# Side-chain swaps in a nanobody against a Clostridiaceae ATP-binding protein

The target, an ATP-binding protein (possibly one domain) from a Clostridiaceae bacterium: MIKVIYGPKGTGKTKLLVDSANRMAKQAKGTVVFIDDSTKLIYDLSHRIRFVNVSEYPPLNHESFFGFICGILSQDYDIEGIFIDRINFITKENIEEFESFFKKLKVLAENHKTLFFITLNGPAEKMPDFLRQYTE

The starting nanobody: QVQLAESGGGLVQPGGSLRLSCSASGGTSSIFVMGWYRQAPGKQRELVASISMDSSSRTNYADSVKGRFTISRDNVEKRVYLEMNNLKPEDTAVYYCNALKITGEYWGQGTQVTVSS

Co-folded model of the target and the binder:
């Protein structure tokens, strides 16, 4: 399952993501991973969450970020959920660049039985059509 | 918002069995986990079992109920079941259905389970 929270900056998406990660970690037996491009959120997250700061590594695009996620999953087969804040800020790419990424991620999520929760910043009226299947 | 309805609680003898049911209604398409918590008098609410609502149906159990309790879900509806076998007096509690969405956490009203001679 892949769920996307899309909307403008400052609409509370990051808080929803953090709160959901903490709720999942409270009941999960396996690992919950939270991926961000800074350490600003680390103190808002349960100590049971594996925090990954992508800014510690060379710059990523959507293709190399997909490989990065595969690397995370290859180390730990008990990852139950992966939470990704502001994915288009991590890669500094337009949202339109992510259609193939989400197609591949859907297959990856099925094969590894992993839930993905992702935030994207953008104007509500400009949401790409391919994201509709992942939104509430 | 999401509404949760529990059924199936009651009084049962030690060693007996019960089946709890929970149905979700009202904006259920984004529920990613459902489960059961319980609260005995004077104790904190504790997780009993949970199930992911994706195709994997990944399950989690409290150590105290492993091998005795089974969580399952309906493939068509947002409904979960808790099969409770070999019940013990320490299983006596109010059992609450729980659902997680990205936008919030939801609880049922609870159903009493009493295990007593």

The site spanned a target helix (L16 to Q27), neighboring strands (including M1, L115 and F117) and loops carrying K29, E80 and K113. Numbering runs sequentially along each chain, without an antibody scheme. All structures and outcomes were computed, so experiments might disagree. Each candidate was built from and compared with the best so far, called the working design.

## 1. S50I/S55R/G104A

Binder S50 grazed target Q27, S55 had no steady partner, and G104 brushed target R23. The prediction was that binding went down. No reliable pose emerged, so no swap could be singled out, and the starting sequence stayed.

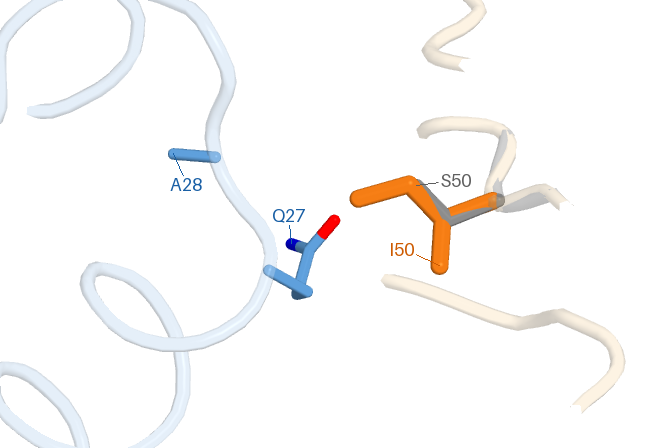
S50I overlaid on the earlier pose near target Q27 and A28, with the old side chain gray, the new one orange and target residues blue. Throughout, dashed lines are the polar contacts of just the one model drawn; a bond that most other predictions lack is treated as absent in the text.

## 2. D54N

D54, in CDR2, rested against target M1 and L115. Predicted binding improved, making this the working design. N54 hydrogen-bonded to the target's K113 backbone, while binder F32 gained target M24 and binder Y37 packed against and hydrogen-bonded to target Q27. The likely reason is that an amide can donate a hydrogen bond, which charged aspartate cannot, and is cheaper to bury.

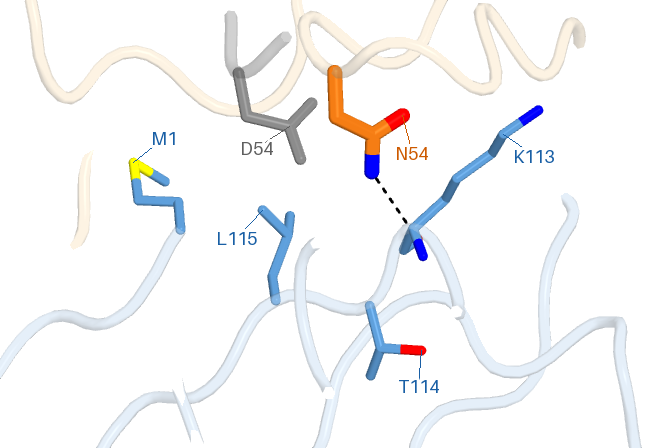
D54N with target M1, K113, T114 and L115.

## 3. F32T/N54D

F32, in CDR1, lay on target M24, L115 and F117, and N54 bonded to the target's K113 backbone. Modelled binding fell far below the working design's, with no dependable pose. Besides undoing the earlier gain, this candidate probably left a greasy patch poorly covered by the small threonine.

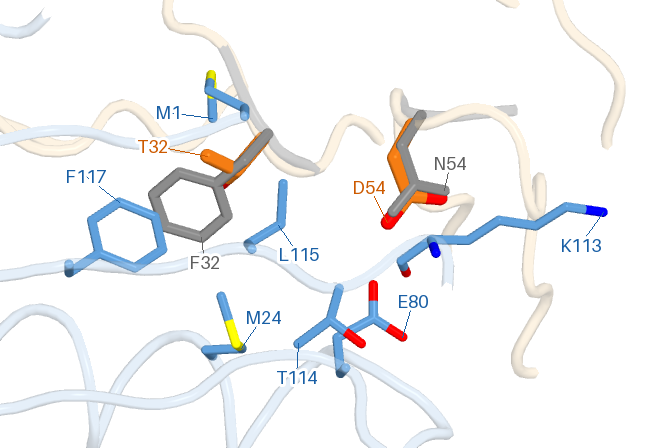
F32T/N54D overlaid on the earlier pose, with target M24, K113, L115 and F117.

## 4. N54D/G104S

N54 held the target's K113 backbone, and G104, in CDR3, skimmed target R23. This variant was predicted to associate far less readily, and it could not be placed confidently. Losing the amide plausibly contributed, though the starting design had docked with D54.

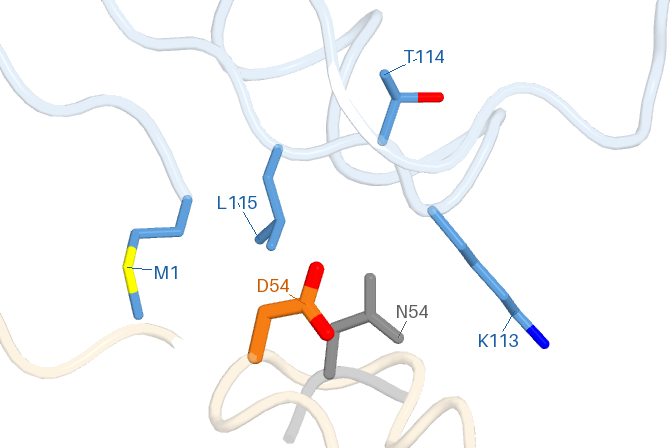
N54D beside target M1, K113, T114 and L115.

## 5. F32M/S56E/T103K

F32 covered the target's hydrophobic patch, S56 touched target K113, and T103 grazed target L16 and R23. The computed call was sharply weaker binding. Without a trustworthy pose, the lost ring and the added charges all remained suspects.

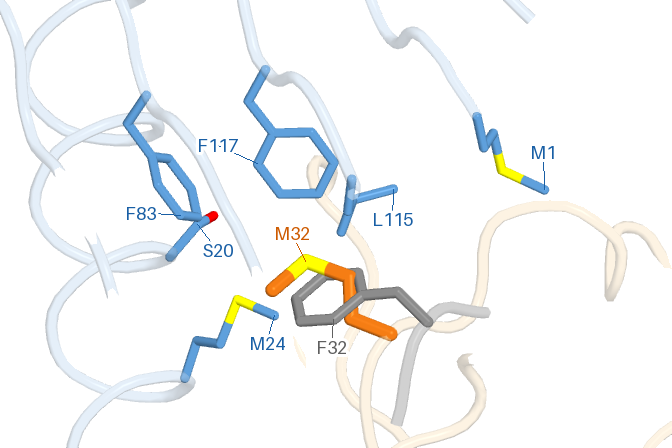
F32M among target M24, F83, L115 and F117.

## 6. G104T

G104 had only a glancing contact with target R23. Predicted binding deteriorated, so glycine stayed. T104 reached R23 no better. Binder I102 traded target I5 for K3 and L115 and gained a backbone hydrogen bond to S20, while binder F32 lost target F117. Restricting a flexible glycine may have shifted the loop.

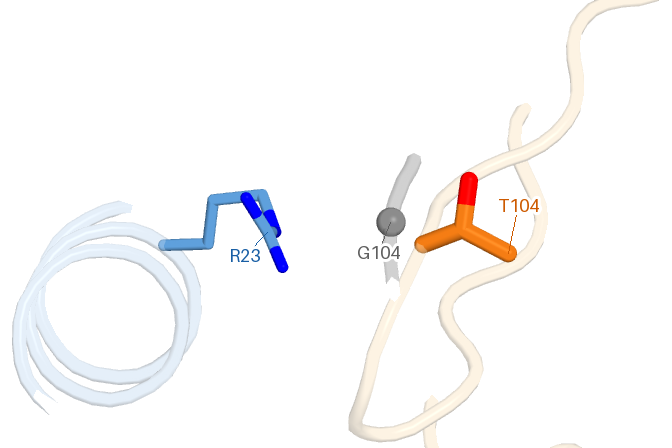
G104T next to target R23.

## 7. N54T/R58F/L100Y

N54 bonded to the target's K113 backbone, R58 formed a salt bridge with target E80 and touched K29 and D78, and L100 lay on target R23 and Q27. Expected binding dropped steeply, and no convincing complex formed. Replacing polar anchors while enlarging a packed residue may have been too disruptive.

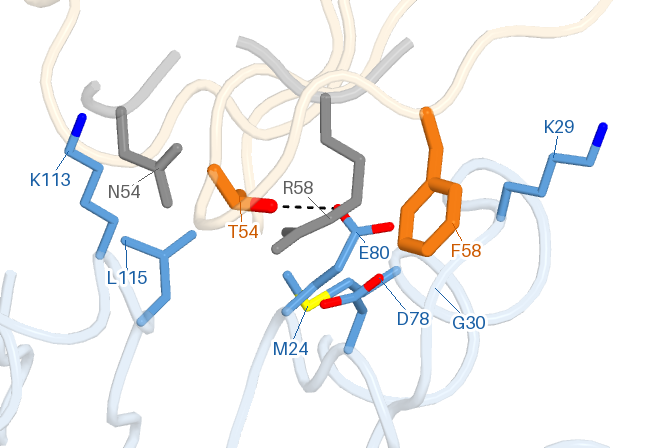
N54T/R58F near target K29, D78, E80 and K113.

## 8. S50A/S55R/G104T

S50 now hydrogen-bonded to the target's Q27 backbone, while S55 and G104 just brushed target K113 and R23, respectively. The model had this variant associating much less readily, without a settled pose. Alanine lacks the bonding hydroxyl, arginine might repel K113, and G104T had already hurt alone.

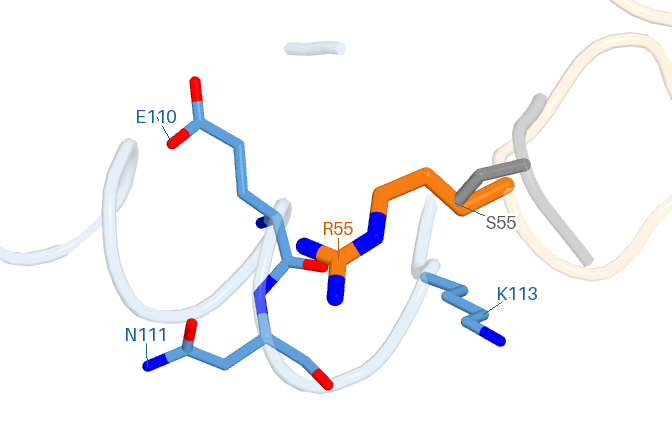
S55R overlaid on the earlier pose, near target E110, N111 and K113.

## 9. T103R

T103 sat at the fringe of target L16 and R23. The prediction was a large loss of binding, with no reliable pose. Such light contacts did not explain it, though a long cation near target R23 could be unwelcome.

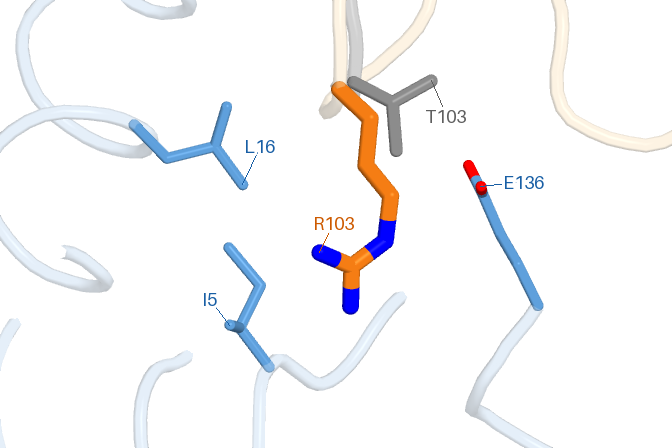
T103R with target I5, L16 and E136.

## 10. G104S

G104 lay just within reach of target R23. Computed binding worsened. Serine still only grazed R23, while binder T103 gained packing on target L16 and binder I102 lost it on target S20. As with threonine, the side chain seemed to disturb its neighbors without adding a useful contact itself.

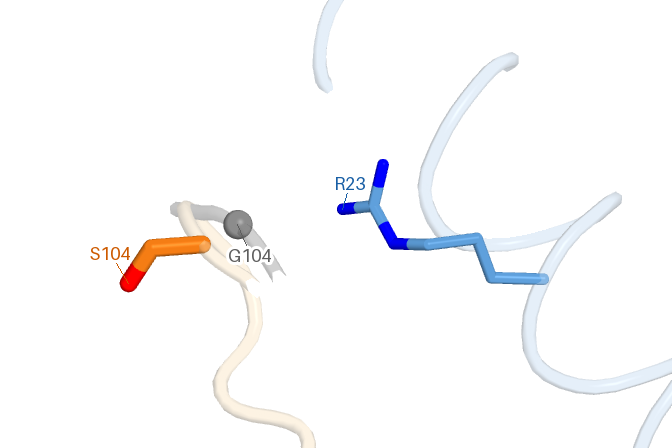
G104S next to target R23.

## 11. S50Y/I102Y

S50 bonded to the target's Q27 backbone, and I102 nestled against target I5, S20 and F117. Predicted binding was far below the working design's, and the pose was uncertain. Tyrosine may have been too bulky at either position.

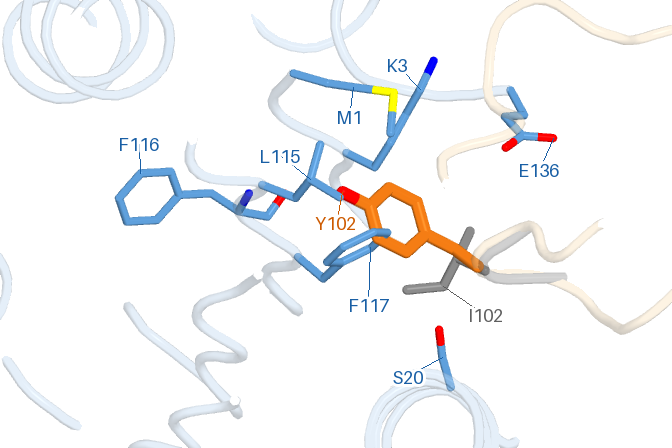
I102Y overlaid on the earlier pose, among target K3, S20, L115 and F117.

## 12. F32N/V33D/T103L

F32 packed against target M24, L115 and F117, V33 grazed target Q27, A28 and E80, and T103 brushed target L16 and R23. This variant was expected to associate far less readily and found no credible pose. Asparagine seems a poor cover for hydrophobic residues, and aspartate could repel E80.

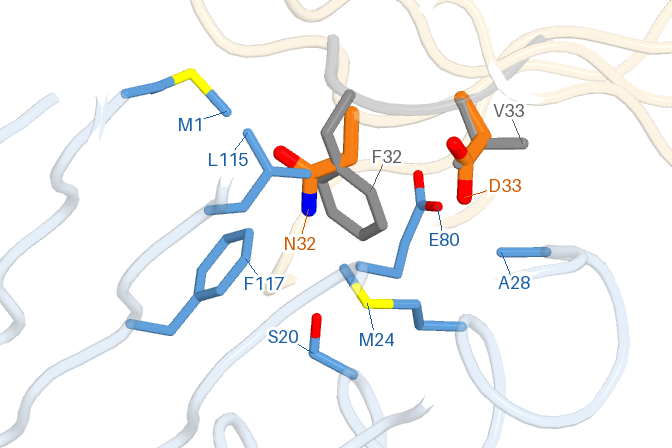
F32N/V33D overlaid on the earlier pose, with target M24, A28, E80 and L115.

## 13. F32Y/I102L

F32 sat on target M24, L115 and F117, and I102 on target I5, S20 and F117. The call was much stronger predicted binding, and this became the working design.

Y32 kept target M24 and L115. L102 packed against target M1, F83 and F117, with a backbone hydrogen bond to S20, and binder S30 also reached M1. Tyrosine preserved the ring, and leucine's different branching may have fitted the strands better, but neither swap was tested alone.

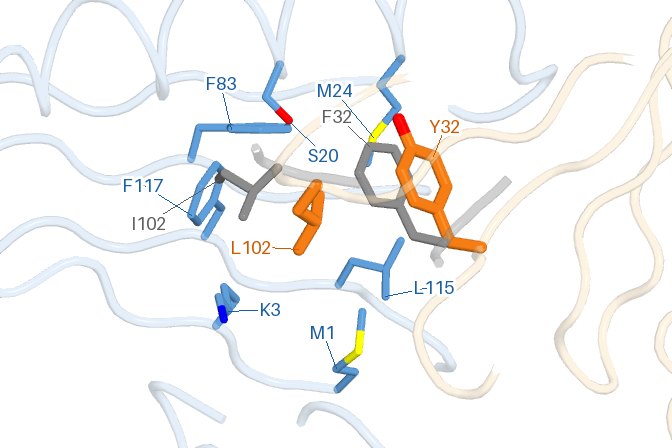
F32Y/I102L among target M1, S20, M24, F83, L115 and F117.

## 14. N98G

N98, at the base of CDR3, hydrogen-bonded to target Q27. Modelled binding deteriorated badly, so asparagine stayed. Glycine made no steady contact, binder V33 slipped off Q27, and binder S30 and L102 lost target M1. New CDR2 contacts did not compensate, suggesting that the amide helped position the wider interface.

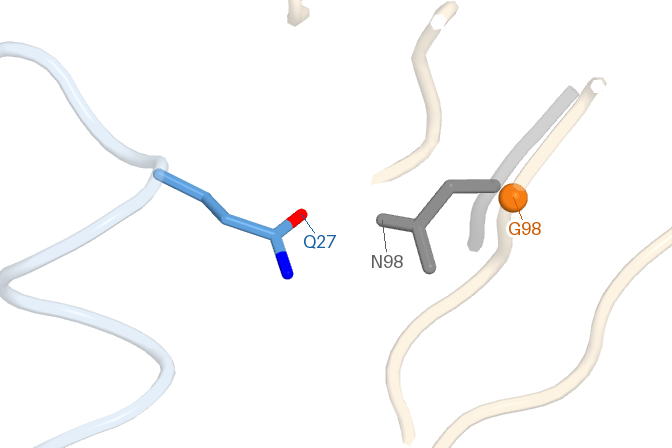
N98G beside target Q27.

## 15. V33R/R58E/G104T

V33 packed against target Q27, R58 formed salt bridges with target D78 and E80, and G104 grazed target R23. Predicted binding went up, and all three swaps entered the working design.

R33 formed a salt bridge with target E80, bonded to the Q27 backbone and packed against Q27 and A28. E58 bonded to the target's K29 backbone, though it sat near the like-charged E80, and binder S52 lost its bond to E80. T104 still only grazed R23. Arginine apparently took over the charge pairing from a new position. Since G104T had hurt earlier, it may have been a passenger.

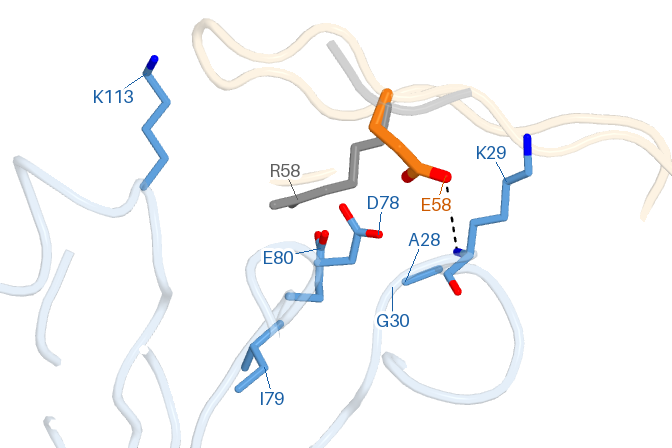
R58E near target K29, D78, E80 and K113.

## 16. R33F/T103V

R33 bridged target Q27 and E80, and T103 now touched target K3. The variant was computed to associate far less readily, with no dependable pose. Phenylalanine can supply neither the salt bridge nor a side-chain hydrogen bond, and it probably left binder E58 facing target E80 uncompensated. Valine's share was unknown.

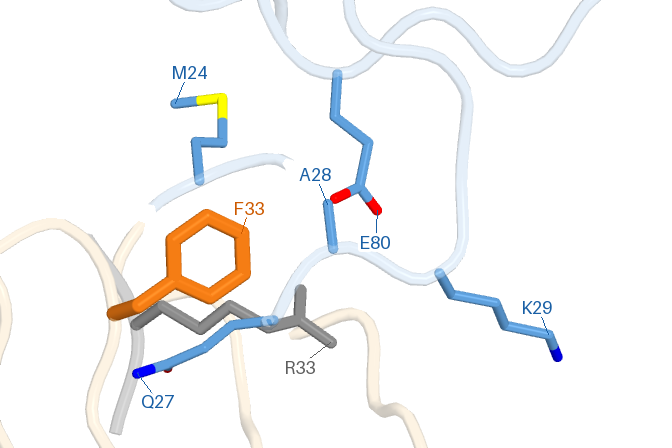
R33F with target Q27, A28, K29 and E80.

## 17. S30N/Y32L/L100M

S30 lightly touched target M1, Y32 covered target M24 and L115, and L100 lay on target R23 and Q27. The prediction was much weaker binding. N30 had no steady partner and L32 only skimmed the patch, although M100 added target M24. Binder Y37 and L47 lost their packing on target Q27, and binder S50 lost its backbone bond there. Losing the ring may have loosened the whole fit.

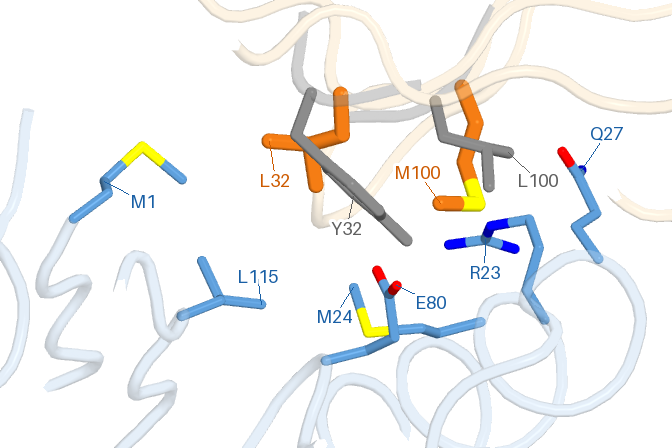
Y32L/L100M among target M1, R23, M24, Q27 and L115.

## What this target wants

Candidate 15 was the best overall, carrying F32Y/V33R/D54N/R58E/I102L/G104T. It had a confidently modelled interface and far better predicted binding than the start.

Its sequence: QVQLAESGGGLVQPGGSLRLSCSASGGTSSIYRMGWYRQAPGKQRELVASISMNSSSETNYADSVKGRFTISRDNVEKRVYLEMNNLKPEDTAVYYCNALKLTTEYWGQGTQVTVSS

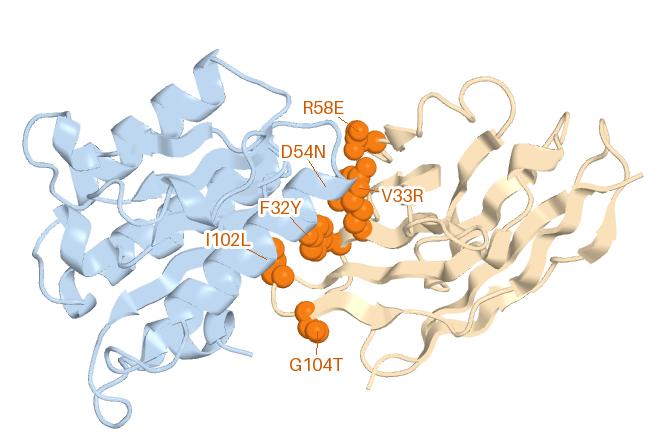
The final complex, with the target pale blue, the binder pale orange and changed side chains as orange spheres.

The predictions favor surrounding target Q27 with hydrogen-bonding side chains at binder positions 33, 37, 50, 60 and 98, backed by packing from L47 and L100. They favor an aromatic ring at binder 32 over target M24 and L115, and leucine at 102 against target M1, F83 and F117. Target E80 appears to want a positive partner, finally supplied by binder R33, with E58 alongside at target K29. Asparagine beat aspartate at binder 54, although its backbone bond was not evident in the final interface.

On the binder, the clearest things to avoid are removing the N98 amide and putting arginine at 103. Non-aromatic residues at 32 and tyrosine at 50 or 102 also look risky, though they were only tried in combinations. At 104, glycine was favored whenever that position was changed alone.